Nanobody substitutions against a cystatin-A-like protein from Cyprinidae

The binder covers a surface of the target made of several strands, the loops around them and the edge of a helix, with both nonpolar and charged side chains on offer. The binder is a 117-residue nanobody (VHH), numbered sequentially along its chain, without antibody-specific numbering. All structures and outcomes here are computed predictions, and none is a laboratory measurement.

Target sequence: MSNFGGWSDIKLFNPEVKRICFEVRPEIEKKIGTDFKIFIPVVYSSQLVAGKNYMFKVLVNVDGDGVCVHALIFQALPCDGGELIVTEIQYPKSVDDPLIPPEHLQK

Starting nanobody sequence: QVQLQESGGGLVQAGGSLRLSCKASGITVSEDITTWYRQAPGKERELVALITPFGPPYTVDSVKGRFTISRDNVQNTVYLEMNNLKPEDTAVYYCNALDYDTDPQYWGQGTQVTVSS

Predicted starting complex, target first:
Amino acid sequence: MSNFGGWSDIKLFNPEVKRICFEVRPEIEKKIGTDFKIFIPVVYSSQLVAGKNYMFKVLVNVDGDGVCVHALIFQALPCDGGELIVTEIQYPKSVDDPLIPPEHLQK
Amino acid sequence: QVQLQESGGGLVQAGGSLRLSCKASGITVSEDITTWYRQAPGKERELVALITPFGPPYTVDSVKGRFTISRDNVQNTVYLEMNNLKPEDTAVYYCNALDYDTDPQYWGQGTQVTVSS
């Protein structure tokens, strides 16, 4: 598969991952400093670590060529409390920008 | 009853073009996420392109600039325009529809695309 250091292929959101994405929406908006009127999860990739990393592509403006946020989320293991942490934000991104994880998480 | 019917596949030489169609019934394509997937022999099914009710379409990097997804709301049909085809694009192409607010996904039966050099 076309992976970056153990990252999954690009996937369509499922209900579990969509729930995670919406749970962290307020932190994403806070870090960017705006309340988005549109927040549409598009695709994601995930990486197994001691927990799980997610890279989300979220459409936040539909005008013109569209504007996305790329967000990196860490989910702790359930035995560690299952905490969700927004660890990186890339904004603004275009819809066609590749979903590339940070270099330090690429093996 | 929801049905997705793909068509437009076939044999084409490298550098050629094809347009795949996904005609839907039982759902409204303008209200759902419609996705094209492909599966080459011996490989996992992979996402190629999607279109949402609200925004511009998305295509994966390996086909960006060559493939375009579009929607015709009158005919309730989603298209995949494939240009500059390469042998590595050879696969069965599947249409998928996902209700954005709920979880049901619907799959077509697939259409074969074969690109010869």
């Amino acid at each position: 598969m076309s992976n970056f250091g153990g990252w999954s292929d690009i996937k369509l959101f499922n209900p579990e991952v969509k729930r995670i994405c919406f749970e962290v929406r307020p932190e994403i908006e806070k870090k960017i400093g705006t309340d988005f009127k549109i927040f549409i999860p598009v695709v994601y990739s995930s990486q197994l670590v001691a927990g799980k990393n997610y890279m989300f592509k979220v459409l936040v403006n539909v005008d013109g060529d569209g504007v996305c946020v790329h967000a990196l989320i860490f989910q702790a293991l359930p035995c560690d409390g299952g905490e969700l942490i927004v660890t990186e934000i890339q904004y603004p991104k275009s819809v066609d920008d590749p979903l590339i994880p940070p270099e330090h998480l690429q093996k | 009853q929801v049905q997705l019917q793909e068509s437009g596949g076939g044999l084409v030489q490298a550098g050629g073009s094809l347009r795949l169609s996904c005609k839907a019934s039982g759902i409204t394509v303008s209200e759902d996420i419609t996705t094209w997937y492909r599966q080459a022999p011996g490989k996992e099914r992979e996402l190629v392109a999607l279109i949402t009710p609200f925004g511009p379409p998305y295509t994966v990097d390996s086909v960006k600039g060559r493939f375009t997804i579009s929607r015709d709301n009158v005919q309730n049909t989603v298209y995949l325009e494939m240009n500059n085809l390469k042998p590595e694009d050879t696969a069965v192409y599947y249409c998928n529809a996902l209700d954005y607010d709920t979880d049901p996904q619907y799959w077509g039966q697939g259409t074969q695309v074969t690109v010869s050099s």

On the target, the strands supply Ile40 to Val43, Lys57 and Leu59, and the helix supplies Pro15 and Lys18. The loops include Asp9 to Leu12, Val62 to Gly66 and Val95 to Pro98. Substitutions are always in the binder, and each design is made from and compared with the parent sequence, meaning the best design so far.

1. In the starting binder, CDR2 Tyr58 rests against target Ile10, Val43, Lys57 and Val95. In CDR3, Leu98 grazes target Leu12 and Phe13, while Tyr100 lies on target Ile40 and Pro41 and hydrogen-bonds through its backbone to target Lys18. Placing p.Tyr58Leu/p.Leu98Phe/p.Tyr100Glu in the parent sequence shifts predicted binding unfavorably. No reliable pose emerges. Losing both tyrosine rings may cost packing, but the substitutions cannot be judged separately.

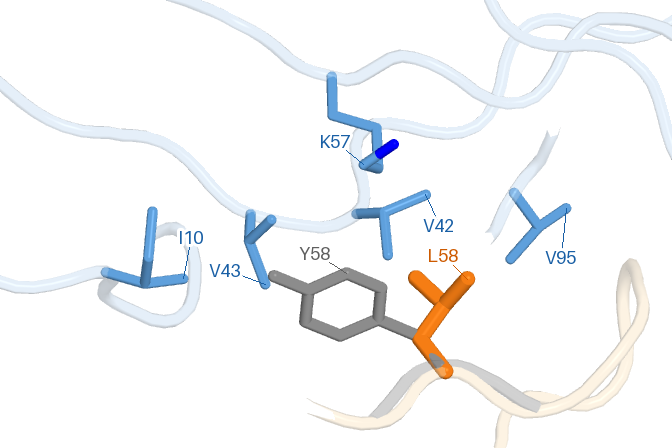
p.Tyr58Leu is laid onto the parent's pose near target Ile10, Val43, Lys57 and Val95, with the old side chain gray, the new one orange and target residues blue. Only one of the repeated predictions is pictured each time, with dashes for its possible hydrogen bonds; some don't hold up in repeat predictions, and the text doesn't count them.

2. The design p.Phe54Leu/p.Tyr100Arg/p.Asp103Thr changes Tyr100 along with CDR2 Phe54, which touches target Ile40, and CDR3 Asp103, which touches target Pro15. It is predicted to be a much worse binder than the parent sequence, and its placement is uncertain. Adding a positive charge and removing a negative one near target Lys18 may be unfavorable, as may shrinking Phe54.

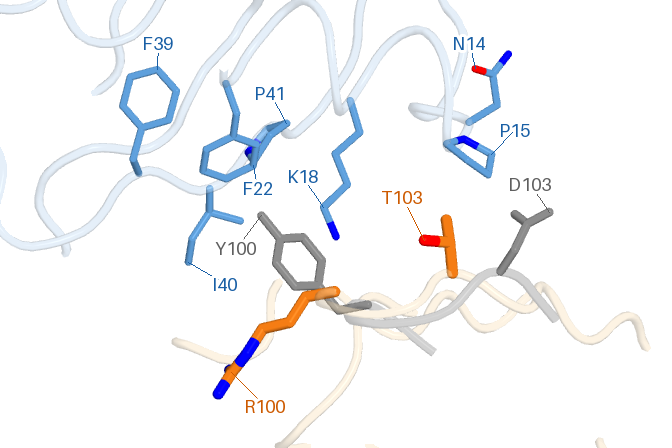
p.Tyr100Arg and p.Asp103Thr are shown with target Pro15, Lys18, Ile40 and Pro41.

3. CDR3 Asn96 makes only glancing contact with target Leu12. The predicted outcome for p.Asn96Leu, relative to the parent sequence, is a loss. The complex has no dependable pose, and so slight an original contact does not explain why.

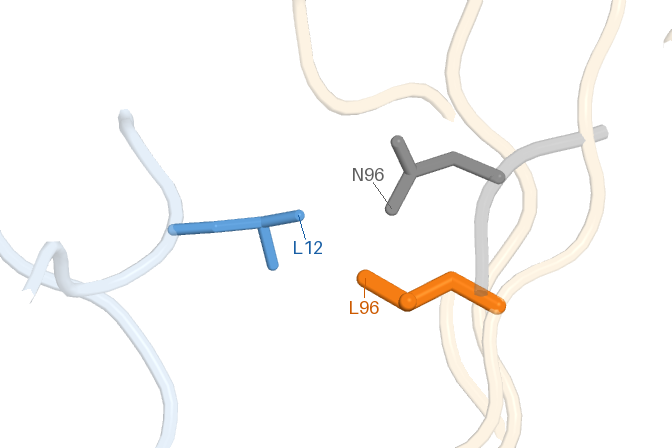
p.Asn96Leu is shown with target Leu12.

4. CDR2 Pro53 has no stable contact with the target. In the p.Pro53Met variant, the modelled interaction is greatly strengthened. Met53 makes no lasting contact either, but binder Thr59 gains hydrogen bonds to target Asp96, and framework Lys64 forms a salt bridge with the same aspartate. Removing proline's backbone constraint may let CDR2 settle more favorably. This design becomes the parent sequence.

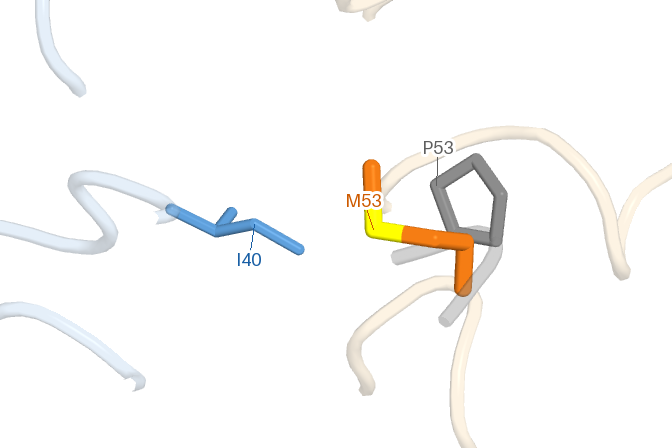
p.Pro53Met is shown with target Ile40.

5. Binder Tyr58 now also reaches target Asp96, and Tyr100 lies against target Lys18, Ile40 and Pro41. The binder is altered by p.Tyr58Arg/p.Tyr100Trp. Its predicted grip is thereby loosened sharply, and no trustworthy pose remains. Arginine may be poorly suited to a partly nonpolar site beside target Lys57, although the bulk of tryptophan could also contribute.

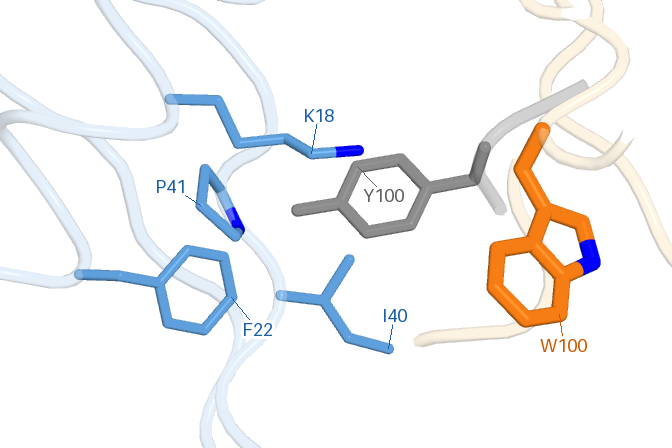
p.Tyr100Trp is laid onto the parent's pose near target Lys18, Phe22, Ile40 and Pro41.

6. CDR2 Pro57 only brushes target Val95 and Asp96. Placing p.Pro57Thr in the parent sequence shifts predicted binding favorably. Threonine touches those residues just as lightly, and binder Thr59 loses its side-chain hydrogen bond to target Asp96. The contacts do not account for the gain, which may again reflect backbone freedom. The substitution is carried forward.

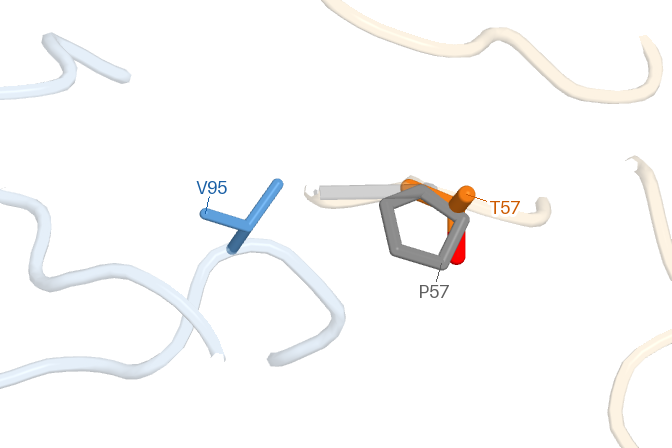
p.Pro57Thr is shown with target Val95.

7. In CDR2, Pro56 sits against target Asp65 and Val95, and the backbone of Thr59 hydrogen-bonds to target Asp96. The p.Pro56Met/p.Thr59Ser variant is predicted to be a better binder than the parent sequence. Met56 extends the contact to target Val62 and Gly66, Ser59 keeps the backbone bond, and binder Tyr100 gains a hydrogen bond to the backbone of target Pro41. The longer side chain plausibly covers the target loop better, though this design does not isolate it. Both substitutions are kept.

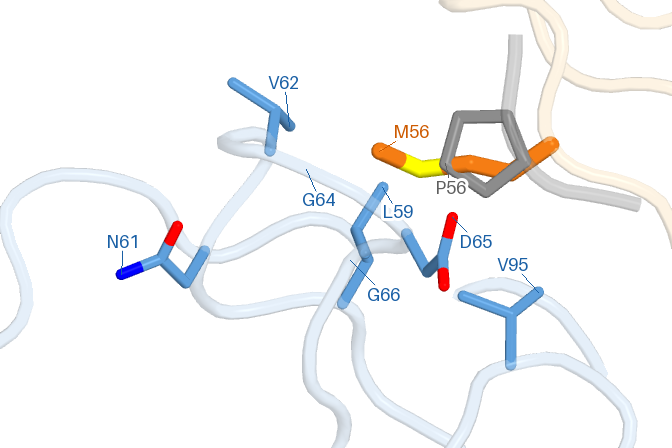
p.Pro56Met is shown with target Val62, Asp65, Gly66 and Val95.

8. Binder Tyr58 spans target Ile10, Val43, Lys57, Val95 and Asp96. The predicted outcome for p.Tyr58Arg alone, relative to the parent sequence, is a large loss. No credible pose is found. The site probably needs the broad, uncharged ring, and a positive charge near target Lys57 may add to the cost.

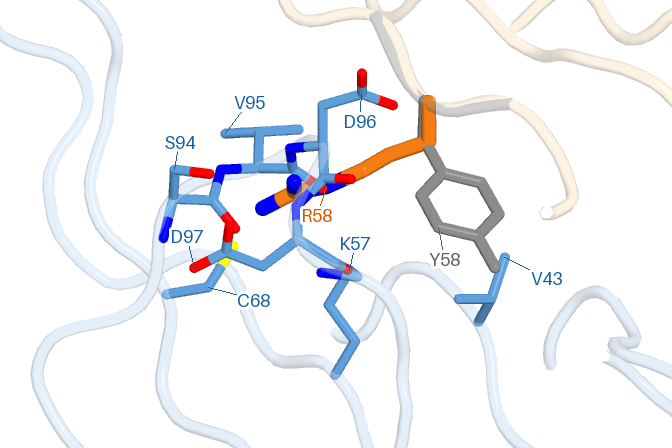
p.Tyr58Arg is laid onto the parent's pose near target Val43, Lys57, Val95 and Asp96.

9. Binder Tyr100 contacts target Lys18, Ile40 and Pro41, with hydrogen bonds to the lysine and to the proline's backbone. In the p.Tyr100His variant, the modelled interaction is preserved. Histidine keeps the backbone bond to Lys18 and the Ile40 contact but gives up Pro41, while binder Phe54 gains target Leu59. The tyrosine's extra contacts therefore seem dispensable. The parent sequence is unchanged.

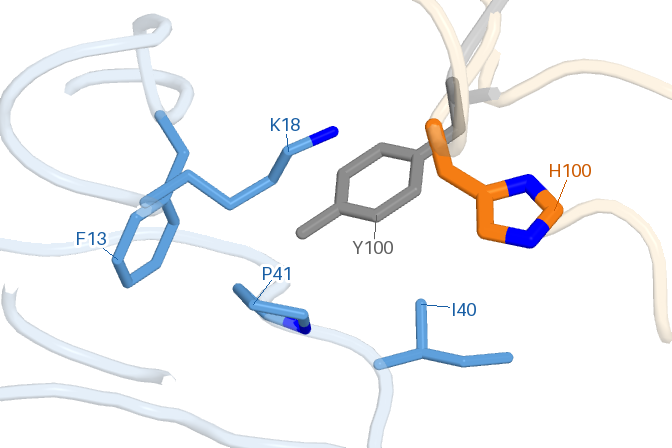
p.Tyr100His is shown with target Lys18, Ile40 and Pro41.

10. Binder Phe54 lies on target Ile40 and Val62, and Leu98 skims target Leu12. The binder is altered by p.Phe54Glu/p.Leu98Ile. Its predicted grip is thereby much loosened. Glu54 retains only Val62, Ile98 still skims Leu12, and binder Tyr58 loses target Val95 and Asp96. A carboxylate on a nonpolar patch is the likelier cause, though the effects are not separated.

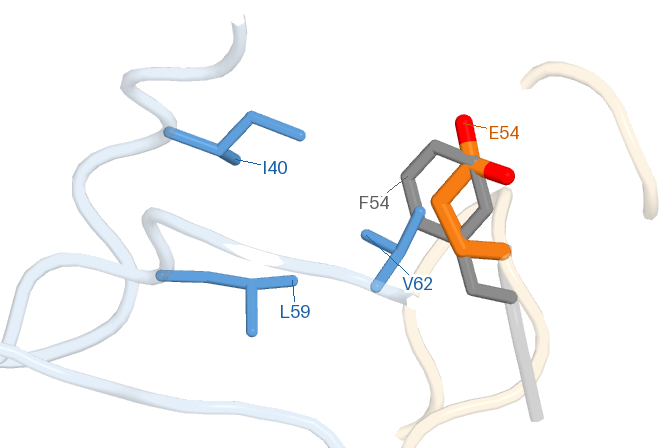
p.Phe54Glu is shown with target Ile40, Leu59 and Val62.

11. The design p.Tyr58Pro/p.Tyr100Phe replaces the binder tyrosines that cover target Ile10, Val43, Lys57, Val95 and Asp96 at one site and Lys18, Ile40 and Pro41 at the other. It shifts predicted binding strongly for the worse. Pro58 touches only Val95, and binder Lys64 loses its bonds to target Asp96. Phe100 gives up the hydrogen bond to Pro41 but keeps the packing and adds target Phe22, so suspicion falls mainly on position 58.

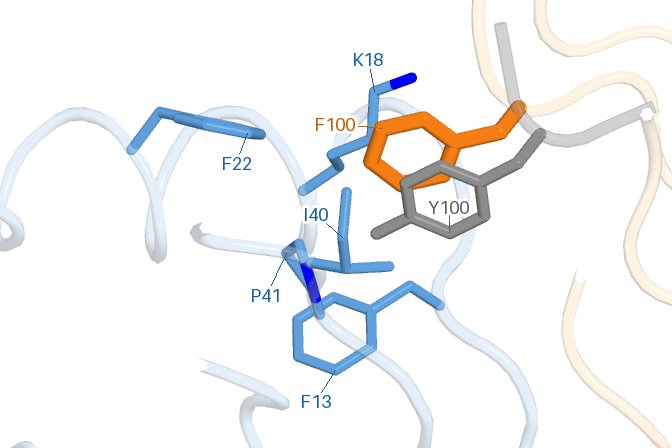
p.Tyr100Phe is shown with target Lys18, Phe22, Ile40 and Pro41.

12. Binder Met56 covers target Val62, Asp65, Gly66 and Val95, while Tyr100 meets target Lys18, Ile40 and Pro41. The p.Met56Asn/p.Tyr100Ile variant is predicted to be a far worse binder than the parent sequence. Asn56 keeps only Gly66 and Val95, and Ile100 keeps only Ile40, losing the backbone bond to Lys18. The pose shifts: binder Thr52 and Met53 meet target Leu59, Phe54 leaves its patch, and Tyr58 loses target Val43. Reduced contact at either substituted position could be responsible.

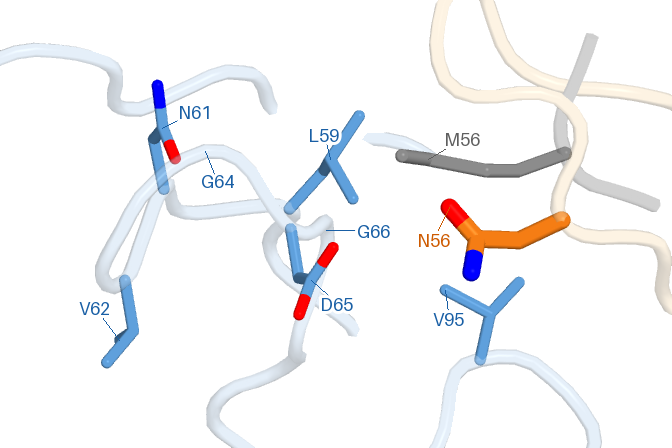
p.Met56Asn is shown with target Val62, Asp65, Gly66 and Val95.

13. Binder Thr57 lightly touches target Val95 and Asp96, next to the broad contact made by Tyr58. The predicted outcome for p.Thr57Tyr/p.Tyr58Lys, relative to the parent sequence, is a large loss. The binder cannot be placed with confidence. This fits a need for the ring at position 58, though Tyr57 may contribute too.

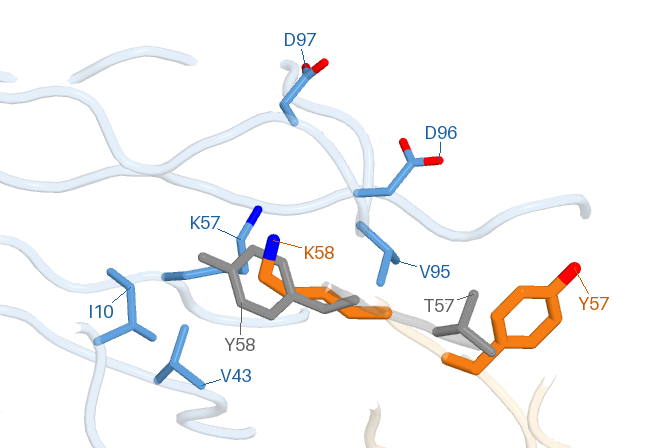
p.Thr57Tyr and p.Tyr58Lys are shown with target Ile10, Val43, Lys57, Val95 and Asp96.

14. CDR1 Asp32 and CDR3 Pro104 have no persistent target contacts, whereas Tyr100 meets target Lys18, Ile40 and Pro41. In the p.Asp32Tyr/p.Tyr100Asp/p.Pro104Val variant, the modelled interaction is strengthened. Asp100 gives up the ring's packing but keeps the backbone bond to Lys18 and adds a salt bridge with it. Binder Phe54 gains target Leu59, while Tyr32 and Val104 make no stable contact. Charge pairing is a plausible explanation, but indirect effects of the other substitutions cannot be excluded, and the glutamate in design 1 shows that an acid here does not ensure a gain. All three substitutions enter the parent sequence.

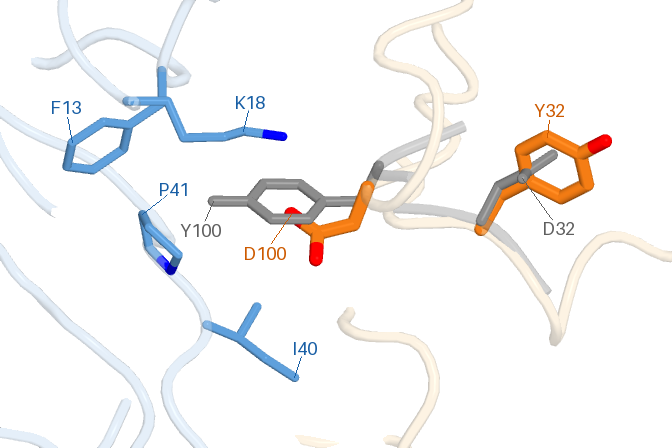
p.Tyr100Asp and p.Asp32Tyr are shown with target Phe13, Lys18, Ile40 and Pro41.

15. Binder Met56 covers target Val62, Asp65, Gly66 and Val95, Ser59 bonds to target Asp96, and Leu98 grazes target Leu12. The binder is altered by p.Met56Pro/p.Ser59Thr/p.Leu98Asn. Its predicted grip is thereby loosened. Pro56 loses Val62 and Gly66, and binder Phe54 loses target Leu59, while Thr59 and Asn98 keep their predecessors' contacts. Shorter reach at position 56 is the most visible candidate.

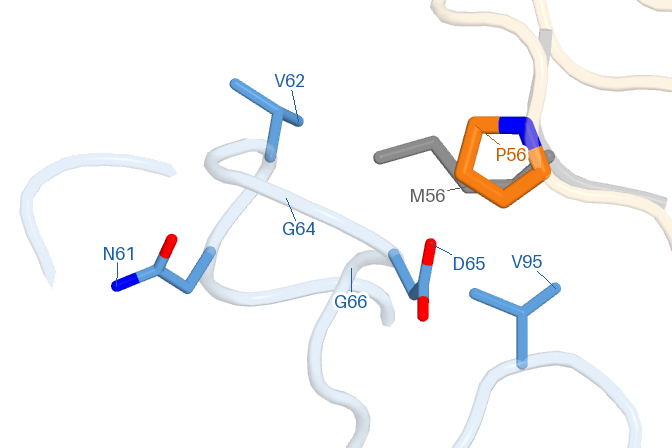
p.Met56Pro is shown with target Val62, Asp65, Gly66 and Val95.

16. Binder Met53 now just brushes target Ile40. Placing p.Met53Val in the parent sequence leaves predicted binding about where it was. Valine has no stable contact, binder Met56 gains target Leu59, and framework Tyr37 loses target Leu12. This suggests that design 4 benefits more from removing proline than from adding methionine. The parent sequence keeps Met53.

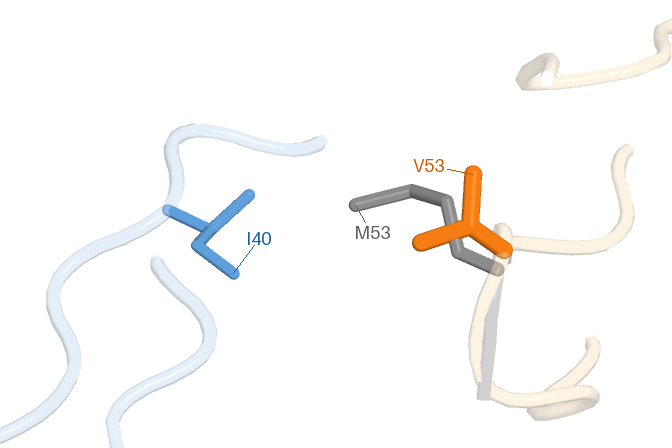
p.Met53Val is shown with target Ile40.

17. Binder Ser59 hydrogen-bonds through its backbone to target Asp96. The p.Ser59Thr variant is predicted to be about as good a binder as the parent sequence. The bond persists, as expected for a main-chain contact. This points toward position 56 as the source of the gain in design 7. Ser59 stays.

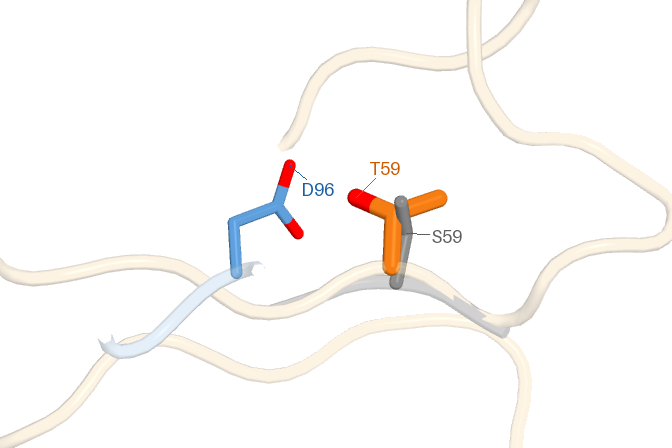
p.Ser59Thr is shown with target Asp96.

18. Binder Met56 lies against target Val62, Asp65, Gly66 and Val95. The predicted outcome for p.Met56His, relative to the parent sequence, is a wash. Histidine keeps these contacts, adds target Leu59, and hydrogen-bonds to the backbone of target Val62, Gly64 and Gly66. The cost of stripping water from polar groups may offset the new bonds. Met56 is retained.

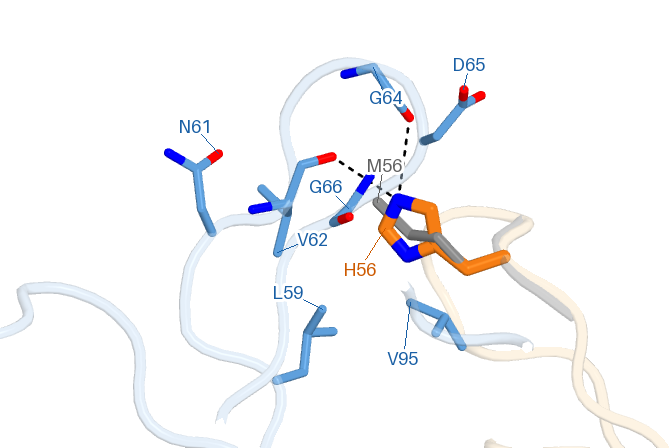
p.Met56His is shown with target Leu59, Val62, Gly64, Asp65, Gly66 and Val95.

The best overall is design 14, which carries p.Asp32Tyr/p.Pro53Met/p.Pro56Met/p.Pro57Thr/p.Thr59Ser/p.Tyr100Asp/p.Pro104Val relative to the start. It is predicted to bind far better than the starting nanobody, with a confidently modelled interface.

Final sequence: QVQLQESGGGLVQAGGSLRLSCKASGITVSEYITTWYRQAPGKERELVALITMFGMTYSVDSVKGRFTISRDNVQNTVYLEMNNLKPEDTAVYYCNALDDDTDVQYWGQGTQVTVSS

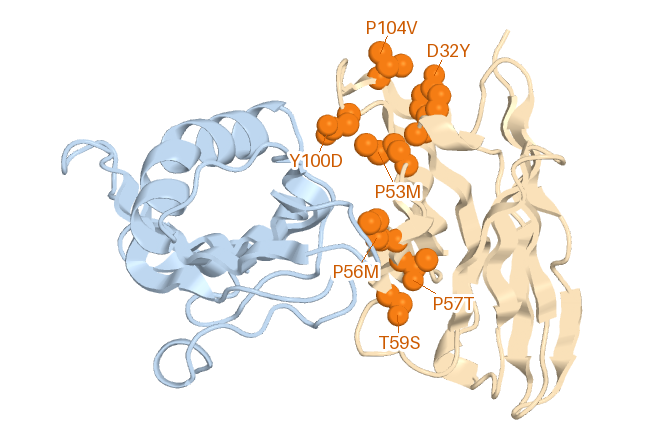
The final complex shows the target in pale blue, the binder in pale orange and the side chains that differ from the start as orange spheres.

Against this target, the predictions favor an interface centered on CDR2. They favor tyrosine at binder position 58, across target Ile10, Val43, Lys57 and Val95, and phenylalanine at 54, on target Ile40, Leu59 and Val62. Position 56 suits a side chain that reaches across the target's Val62 to Gly66 loop, such as methionine or histidine. Target Asp96 is held by binder Lys64 and the backbone of position 59, where serine and threonine serve equally. In CDR3, the favored design pairs Asp100 and Asp103 with target Lys18 and keeps the backbone bond from position 100. Framework Tyr37, Leu47 and Val60 cover the target's Ile10 to Leu12 stretch.

The predictions disfavor proline at binder positions 53 and 57, probably also at 56, along with leucine at 96 and arginine at 58. Every other design that replaces Tyr58 or Phe54 also fares worse, although always alongside other substitutions, so both rings are best retained.